# Substitutions in a minibinder against an ECF sigma factor

The target is an RNA polymerase sigma-70 factor of the ECF subfamily, from Bacteroidota. The site is a largely helical surface in the N-terminal half of the chain, bearing aromatic, aliphatic and basic side chains.

Target sequence: MYLQEDYILFEKIKQDDKKAFETLFHRHYGILCHYATHLIKNEAEAEEIAQELFVRLWEKREKIQIDTSLKNYLFRAVKNQCLNYIQHNQIKNQYAQKVIHETEAVKTDESNYPKIGLLHKIEESINSLPEKRQEIFRLSRQQGLKYREIAEKLNISVKTVETQMGLSIKTLREKLKHYSGILLFFI

Starting binder, 68 residues with three helices: MSKYNGTPDGIRAHRALKGVFAAKTPAERREFARQLAKALFGDDEEAGEEFVEALLEDYERVMAARRR

Predicted structure:
């Protein structure tokens, strides 16, 4: 039963069930990203909006009351964040136009805003790993090599690969714990 | 990813959603919204119709905001 399954998942999420949260995320994330992308015509920001929605859903799970279906709640929540994004961009565009009329053009503030997004923060955190540890992590997670293949390629033991991956994951979880909790479910 | 994204209902949902935004008339858009609701809610017609009305209302609000 489709609606009951979502309801059951959310009741488990309220009880801190991270597997239920992972299931709910995987079930809805794709279509919510697609929806947000159509609303704001910015795929990177749409992904950030959808991811932040799930972070807030987890953080506020005990306080959220869902009077309609969970799917309706999620679509409406995405739409509200998309409206916020659109209105924020309209304010920035009006400010940029005012500045252009006076002197200064487009801002370096782009480096300081969340358009960098969760994916950019992840890349920064990977880049912060020690060089050899970073190489092992990228071979495993980005190129899809199995640990034995990494060990052979780098002429190291499989145990060393396992240890370096564990340290990488620990570091990434620490660096990303305040930015997004979603990585706890994928790392 | 979730098998939900690769299931027949997941594929239908993504296709219907594309149709909602590609539709050229309100009637066409409502039909795609109903297809999306069917893929998401199955035989739960009451939840599905509630979703259709909310989705179309939210669509119009966002499109109006984009035009400003």
């Amino acid at each position: 039963m489709y609606l009951q399954e979502d309801y059951i998942l959310f009741e488990k999420i309220k009880q801190d069930d991270k597997k239920a949260f992972e299931t709910l995320f995987h079930r809805h994330y794709g279509i919510l990203c697609h929806y947000a992308t159509h609303l704001i015509k910015n795929e990177a920001e749409a992904e950030e909006i959808a991811q932040e929605l799930f972070v807030r859903l987890w953080e506020k799970r005990e306080k959220i009351q869902i009077d309609t279906s969970l799917k309706n709640y999620l679509f409406r929540a995405v739409k509200n964040q998309c409206l916020n994004y659109i209105q924020h961009n309209q304010i920035k565009n009006q400010y940029a136009q005012k500045v252009i009329h006076e002197t200064e053009a487009v801002k370096t503030d782009e480096s300081n805003y969340p358009k960098i997004g969760l994916l950019h923060k992840i890349e920064e955190s990977i880049n912060s790993l020690p060089e050899k540890r970073q190489e092992i992590f990228r071979l495993s997670r980005q190129q899809g090599l199995k640990y034995r293949e990494i060990a052979e390629k780098l002429n190291i033991s499989v145990k060393t690969v396992e240890t370096q991956m564990g340290l990488s994951i620990k570091t990434l979880r620490e660096k990303l714990k305040h930015y997004s909790g979603i990585l706890l479910f994928f790392i | 990813m979730s098998k939900y994204n690769g299931t027949p209902d997941g594929i239908r949902a993504h296709r219907a959603l594309k149709g909602v935004f590609a539709a050229k008339t309100p009637a066409e858009r409502r039909e795609f919204a109903r297809q999306l609701a069917k893929a998401l809610f199955g035989d739960d017609e009451e939840a599905g119709e509630e979703f259709v009305e909310a989705l179309l209302e939210d669509y119009e609000r966002v499109m109006a905001a984009r035009r400003r």

All structures and outcomes here are predicted by a structural model, and although plausible, none has been verified by measurement. Each mutant is made from, and compared with, the working design, meaning the best binder so far.

## 1. N5I and A39I

Binder Asn5, in a loop, grazes target His26 and Gly30, while Ala39 on helix 2 has no lasting target contact. The pair is predicted to be very harmful. No reliable complex emerges, and such sparse contacts do not explain why.

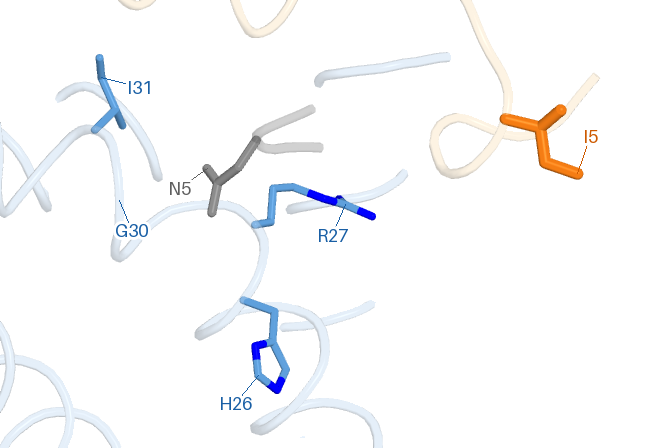
N5I on the earlier pose near target His26 and Gly30, with the old side chain gray, the new orange and target residues blue. These views use one predicted model apiece and draw its polar contacts as dashes; the description keeps to bonds found in a majority of the models.

## 2. H14L and F21K

On binder helix 1, His14 lies against target Gly30, Ile31 and His34, hydrogen-bonding to the last, and Phe21 covers target Tyr35, His38 and Leu39. The result is a large predicted loss, with no dependable placement. Putting a charge on a hydrophobic patch is a plausible cause, though His14's replacement may contribute.

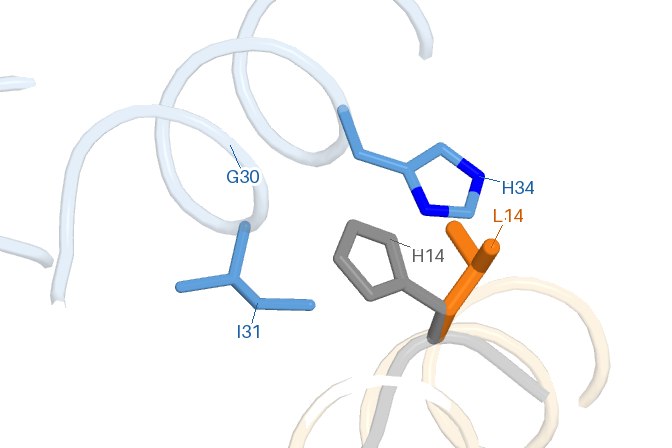
H14L on the earlier pose, beside target Gly30, Ile31 and His34.

## 3. N5Q

Binder Asn5, lightly touching target His26 and Gly30, is lengthened by one methylene. This mutant is far inferior by the score. Its position on the target becomes uncertain, for reasons the contacts do not reveal.

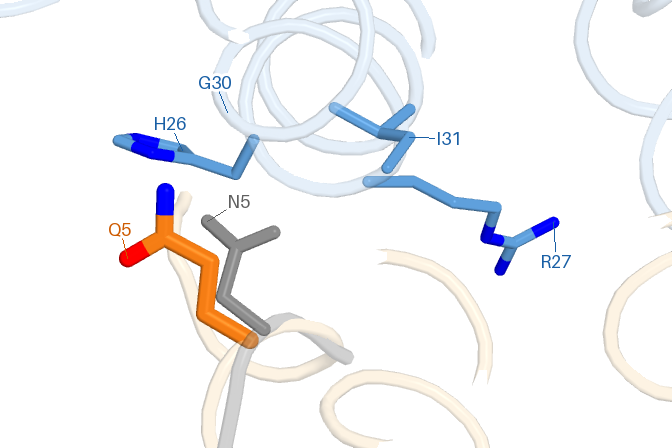
N5Q on the earlier pose, near target His26 and Gly30.

## 4. A54S

Ala54 on binder helix 3 only brushes target Asn72 and Arg76. Serine is predicted to be highly beneficial and enters the working design. It hydrogen-bonds to both residues, suggesting that a small hydroxyl satisfies polar groups that a methyl cannot. Elsewhere, binder Lys3 gains salt bridges to target Glu43 and Glu47, and binder Leu55 reaches target Phe75, while binder Glu57 loses its bridge to Arg76.

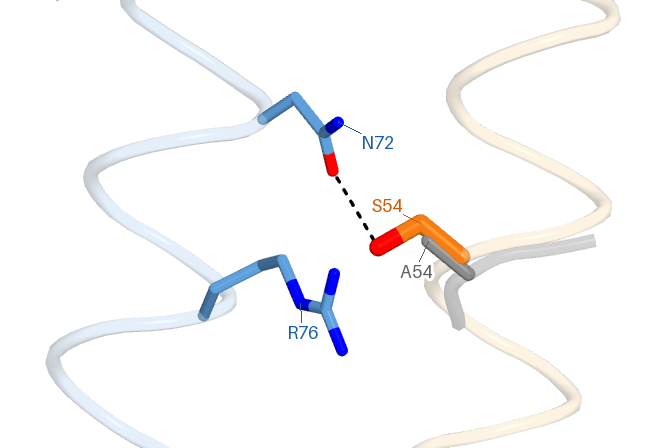
A54S with target Asn72 and Arg76.

## 5. D58Q

Asp58 on binder helix 3 forms salt bridges with target Arg76 and Lys79. Glutamine is predicted to be strongly deleterious, and the model settles on no clear complex. A neutral amide probably cannot replace a carboxylate shared by two positive groups.

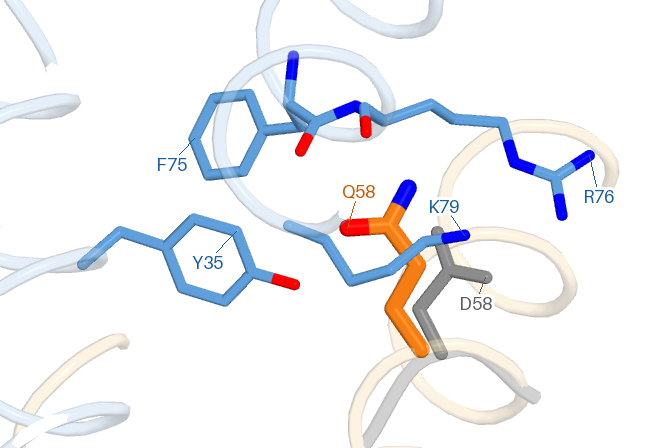
D58Q on the earlier pose, with target Arg76 and Lys79.

## 6. L55F and R68Y

Leu55 on binder helix 3 rests on target Tyr35 and Phe75, and the binder's terminal Arg68 skims target Gln90. The mutant is predicted to bind more tightly, so both substitutions are carried forward. Each new residue keeps the same partners, with Tyr68 still marginal. Aromatic packing by Phe55 is an attractive explanation, but neither substitution is tested alone.

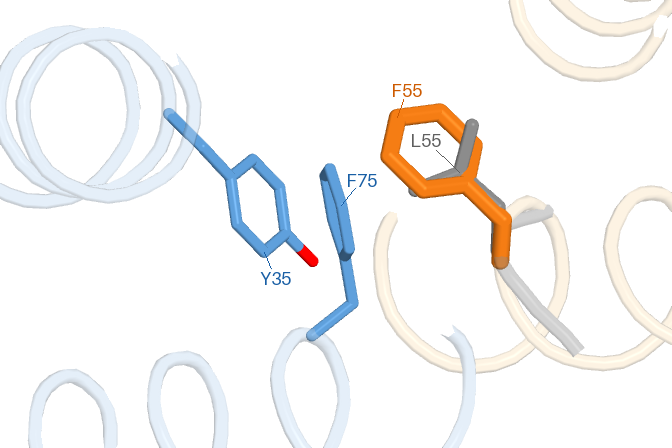
L55F with target Tyr35 and Phe75.

## 7. D58E and Y68R

Binder Asp58 bridges target Arg76 and Lys79, whereas binder Tyr68 hardly meets target Gln90. Lengthening the acid and restoring the arginine gives a large predicted loss, without a trustworthy pose. Glutamate may hold the charge too far out, although the reversion could also matter.

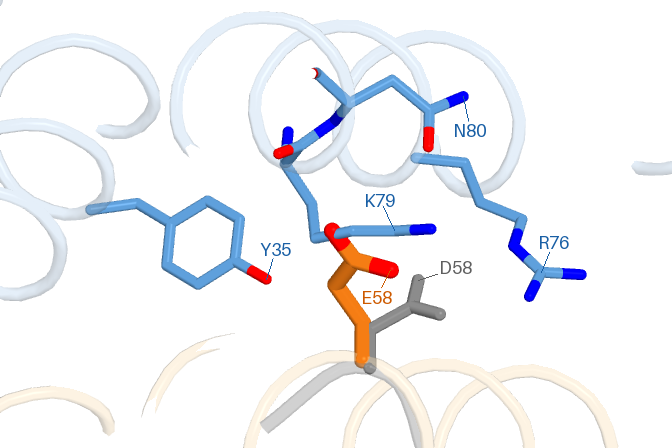
D58E on the earlier pose, near target Arg76 and Lys79.

## 8. K3H and F41L

The binder's loop residue Lys3 has no persistent target contact in the current working design, and Phe41 on helix 2 leans on target Ser69 and Lys71. The combination is predicted to be very harmful, leaving the complex unresolved. Leucine may cover less surface than the ring, but the effect of removing Lys3's charge cannot be separated.

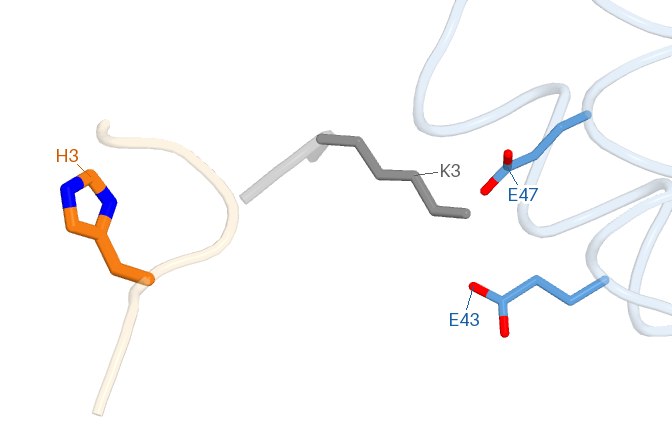
K3H on the earlier pose, with target Glu43 and Glu47.

## 9. D58E and R66A

Binder Asp58 pairs with target Arg76 and Lys79. Further along helix 3, Arg66 touches target Ile86 and sits near the like charge of target Lys41. By the score this mutant is far inferior, and it cannot be placed reliably. Both mutants containing D58E fare badly, which suggests, without proving, that the acid's length matters.

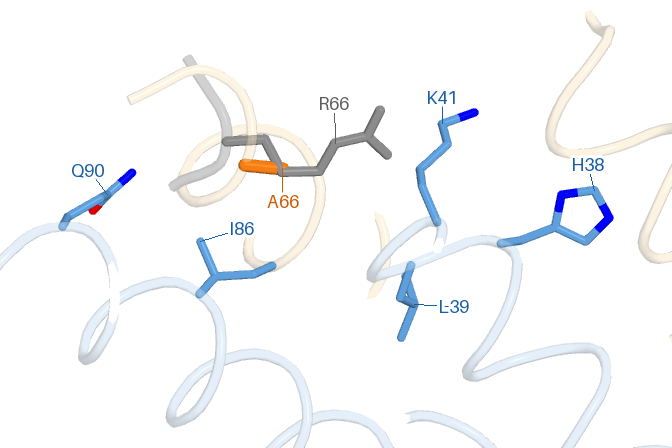
R66A on the earlier pose, near target Lys41 and Ile86.

## 10. F21N

Binder Phe21 lies across target Tyr35, His38 and Leu39. With asparagine there, the binder is predicted to bind much more weakly and finds no convincing pose. As with lysine in mutant 2, a polar group seems a poor replacement for a broad nonpolar ring, and here the position is isolated.

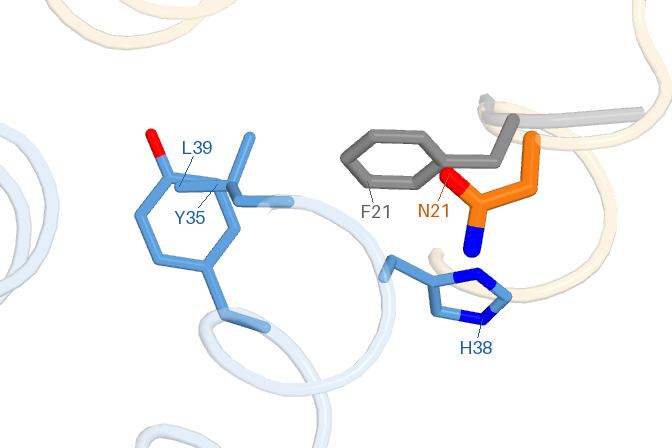
F21N on the earlier pose, with target Tyr35, His38 and Leu39.

## 11. H14M and A65I

Binder His14 contacts target Ile31 and hydrogen-bonds to target His34, while the backbone of Ala65 on binder helix 3 hydrogen-bonds to target Gln90. The pair is predicted to be neutral and is not retained. Met14 keeps the packing but loses the hydrogen bond. Ile65 keeps its backbone bond and adds target Leu83 and Gln87, and binder Ala13 and Leu17 pick up target Ile31 and His38, respectively. Extra packing may offset the lost polar contact.

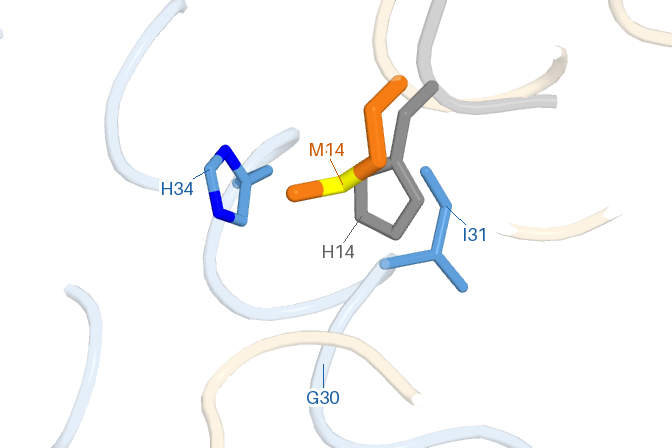
H14M with target Gly30, Ile31 and His34.

## 12. H14L and V62L

Binder His14 engages target Ile31 and His34, and Val62 on binder helix 3 sits against target Leu39 and Lys79. A large predicted loss follows. Leu14 packs without the hydrogen bond, Leu62 additionally reaches target Cys82, Leu83 and Ile86, and binder Leu17 meets target His38 as the pose shifts. The bulkier Leu62 may displace the binder despite its added contacts, though H14L, also present in mutant 2, could be responsible.

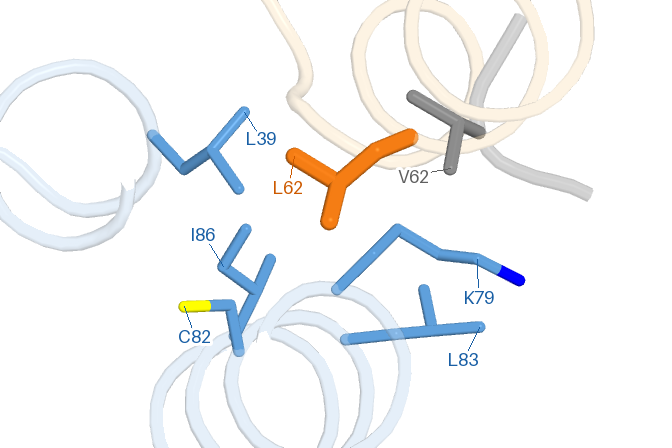
V62L with target Leu39, Lys79, Cys82, Leu83 and Ile86.

## 13. S54W and E57D

Binder Ser54 hydrogen-bonds to target Asn72 and Arg76, and binder Glu57 only just reaches that arginine. These substitutions are predicted to be severely deleterious, with no well-defined complex. Tryptophan probably crowds the site while removing the hydroxyl, although the shortened acid may share the cost.

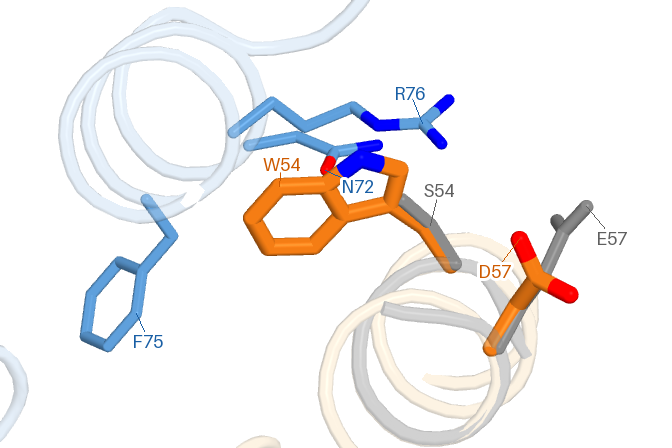
S54W and E57D on the earlier pose, with target Asn72, Phe75 and Arg76.

## 14. N5E and K18D

Binder Asn5 now lacks a stable target contact, and Lys18 on helix 1 grazes target His34 and His38. The pair is predicted to be helpful and joins the working design. Glu5 lies against target Gly30 and hydrogen-bonds to its backbone, while Asp18 hydrogen-bonds to both histidines. Binder Ser2 and Tyr4 also engage target His26, and binder Leu17 adds target His38. The acids may anchor the loop and suit the histidines better, but their shares of the gain are unknown.

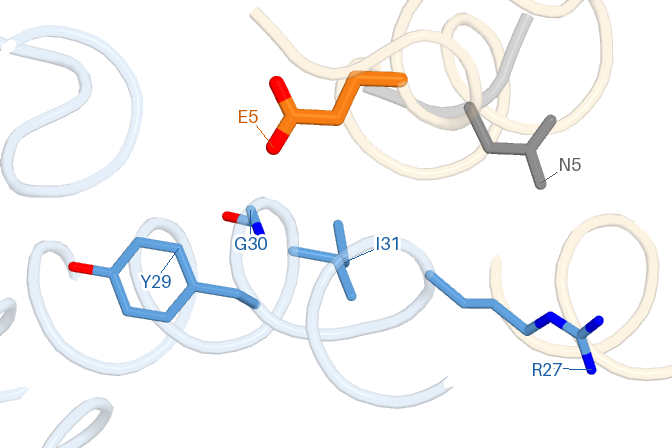
N5E with target Arg27, Tyr29, Gly30 and Ile31.

## 15. L17P

Leu17 on binder helix 1 nestles among target Ile31, His34, Tyr35 and His38. Proline brings a large predicted loss and no credible pose. It likely both removes this packing and distorts the helix, since it lacks a backbone NH.

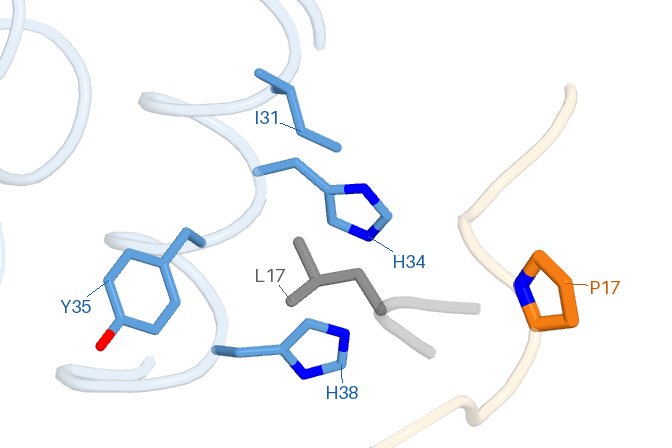
L17P on the earlier pose, with target Ile31, His34, Tyr35 and His38.

## 16. L17E and S54Y

Binder Leu17 occupies the patch around target Ile31 and Tyr35, and binder Ser54 bonds to target Asn72 and Arg76. This mutant is predicted to bind far more weakly. It adopts a different pose, in which Glu17 forms a salt bridge with target Arg173 and contacts target Gly181 and Ile182. Tyr54 hydrogen-bonds to target Tyr35 and touches target Asn72, Phe75 and Arg76. The original arrangement probably cannot accommodate the charge, the bulk, or both.

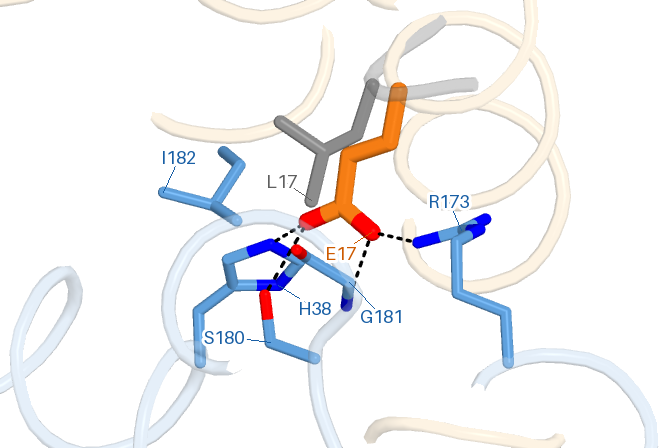
L17E near target Arg173, Gly181 and Ile182, with the old binder laid onto the new pose.

## 17. S2A

Ser2 in the binder's loop hydrogen-bonds to the backbone of target His26. Alanine is predicted to be harmless, but is not adopted. It makes no lasting contact, so this peripheral bond appears to contribute little.

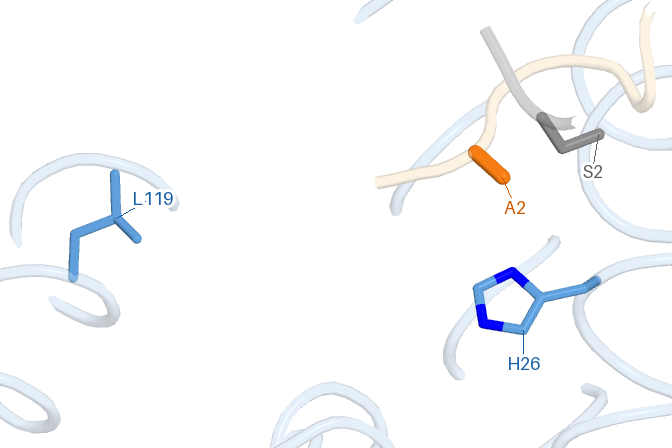
S2A with target His26 and Leu119.

## What the target wants from a binder

The best design overall is mutant 14, which carries N5E, K18D, A54S, L55F and R68Y and is far superior to the start by the score.

Final sequence: MSKYEGTPDGIRAHRALDGVFAAKTPAERREFARQLAKALFGDDEEAGEEFVESFLEDYERVMAARRY

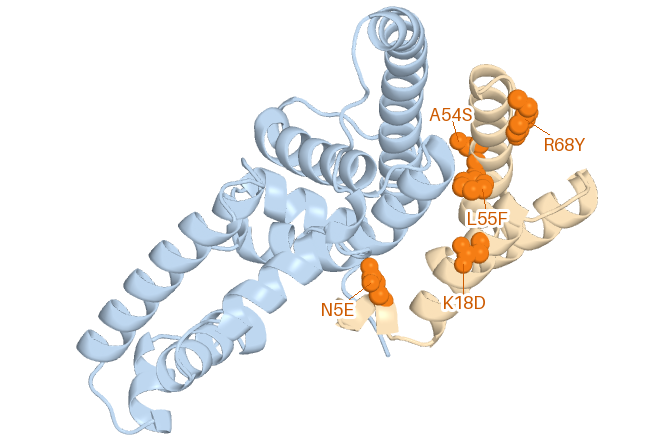
The final complex, with the target pale blue, the binder pale orange and side chains that differ from the start as orange spheres.

The predictions favor a hydrophobic center, with binder Leu17 and Phe21 covering target Ile31, Tyr35 and Leu39. Binder Leu40, Phe51 and Phe55 gather around target Phe75, and binder Phe41 and Val62 extend the packing.

Around this center they favor short, well-matched polar side chains: serine at binder position 54 for target Asn72 and Arg76, and aspartate at 58 for target Arg76 and Lys79. Binder Glu5 and Asp18, favored as a pair, address target Gly30, His34 and His38. Binder position 14 is best left as histidine, though methionine is tolerated alongside A65I.

The predictions disfavor polar residues or proline in the hydrophobic center, loss of the charge at 58, and glutamine at 5. On the weaker evidence of paired substitutions, they also disfavor large rings at 54, glutamate at 58 and leucine at 14.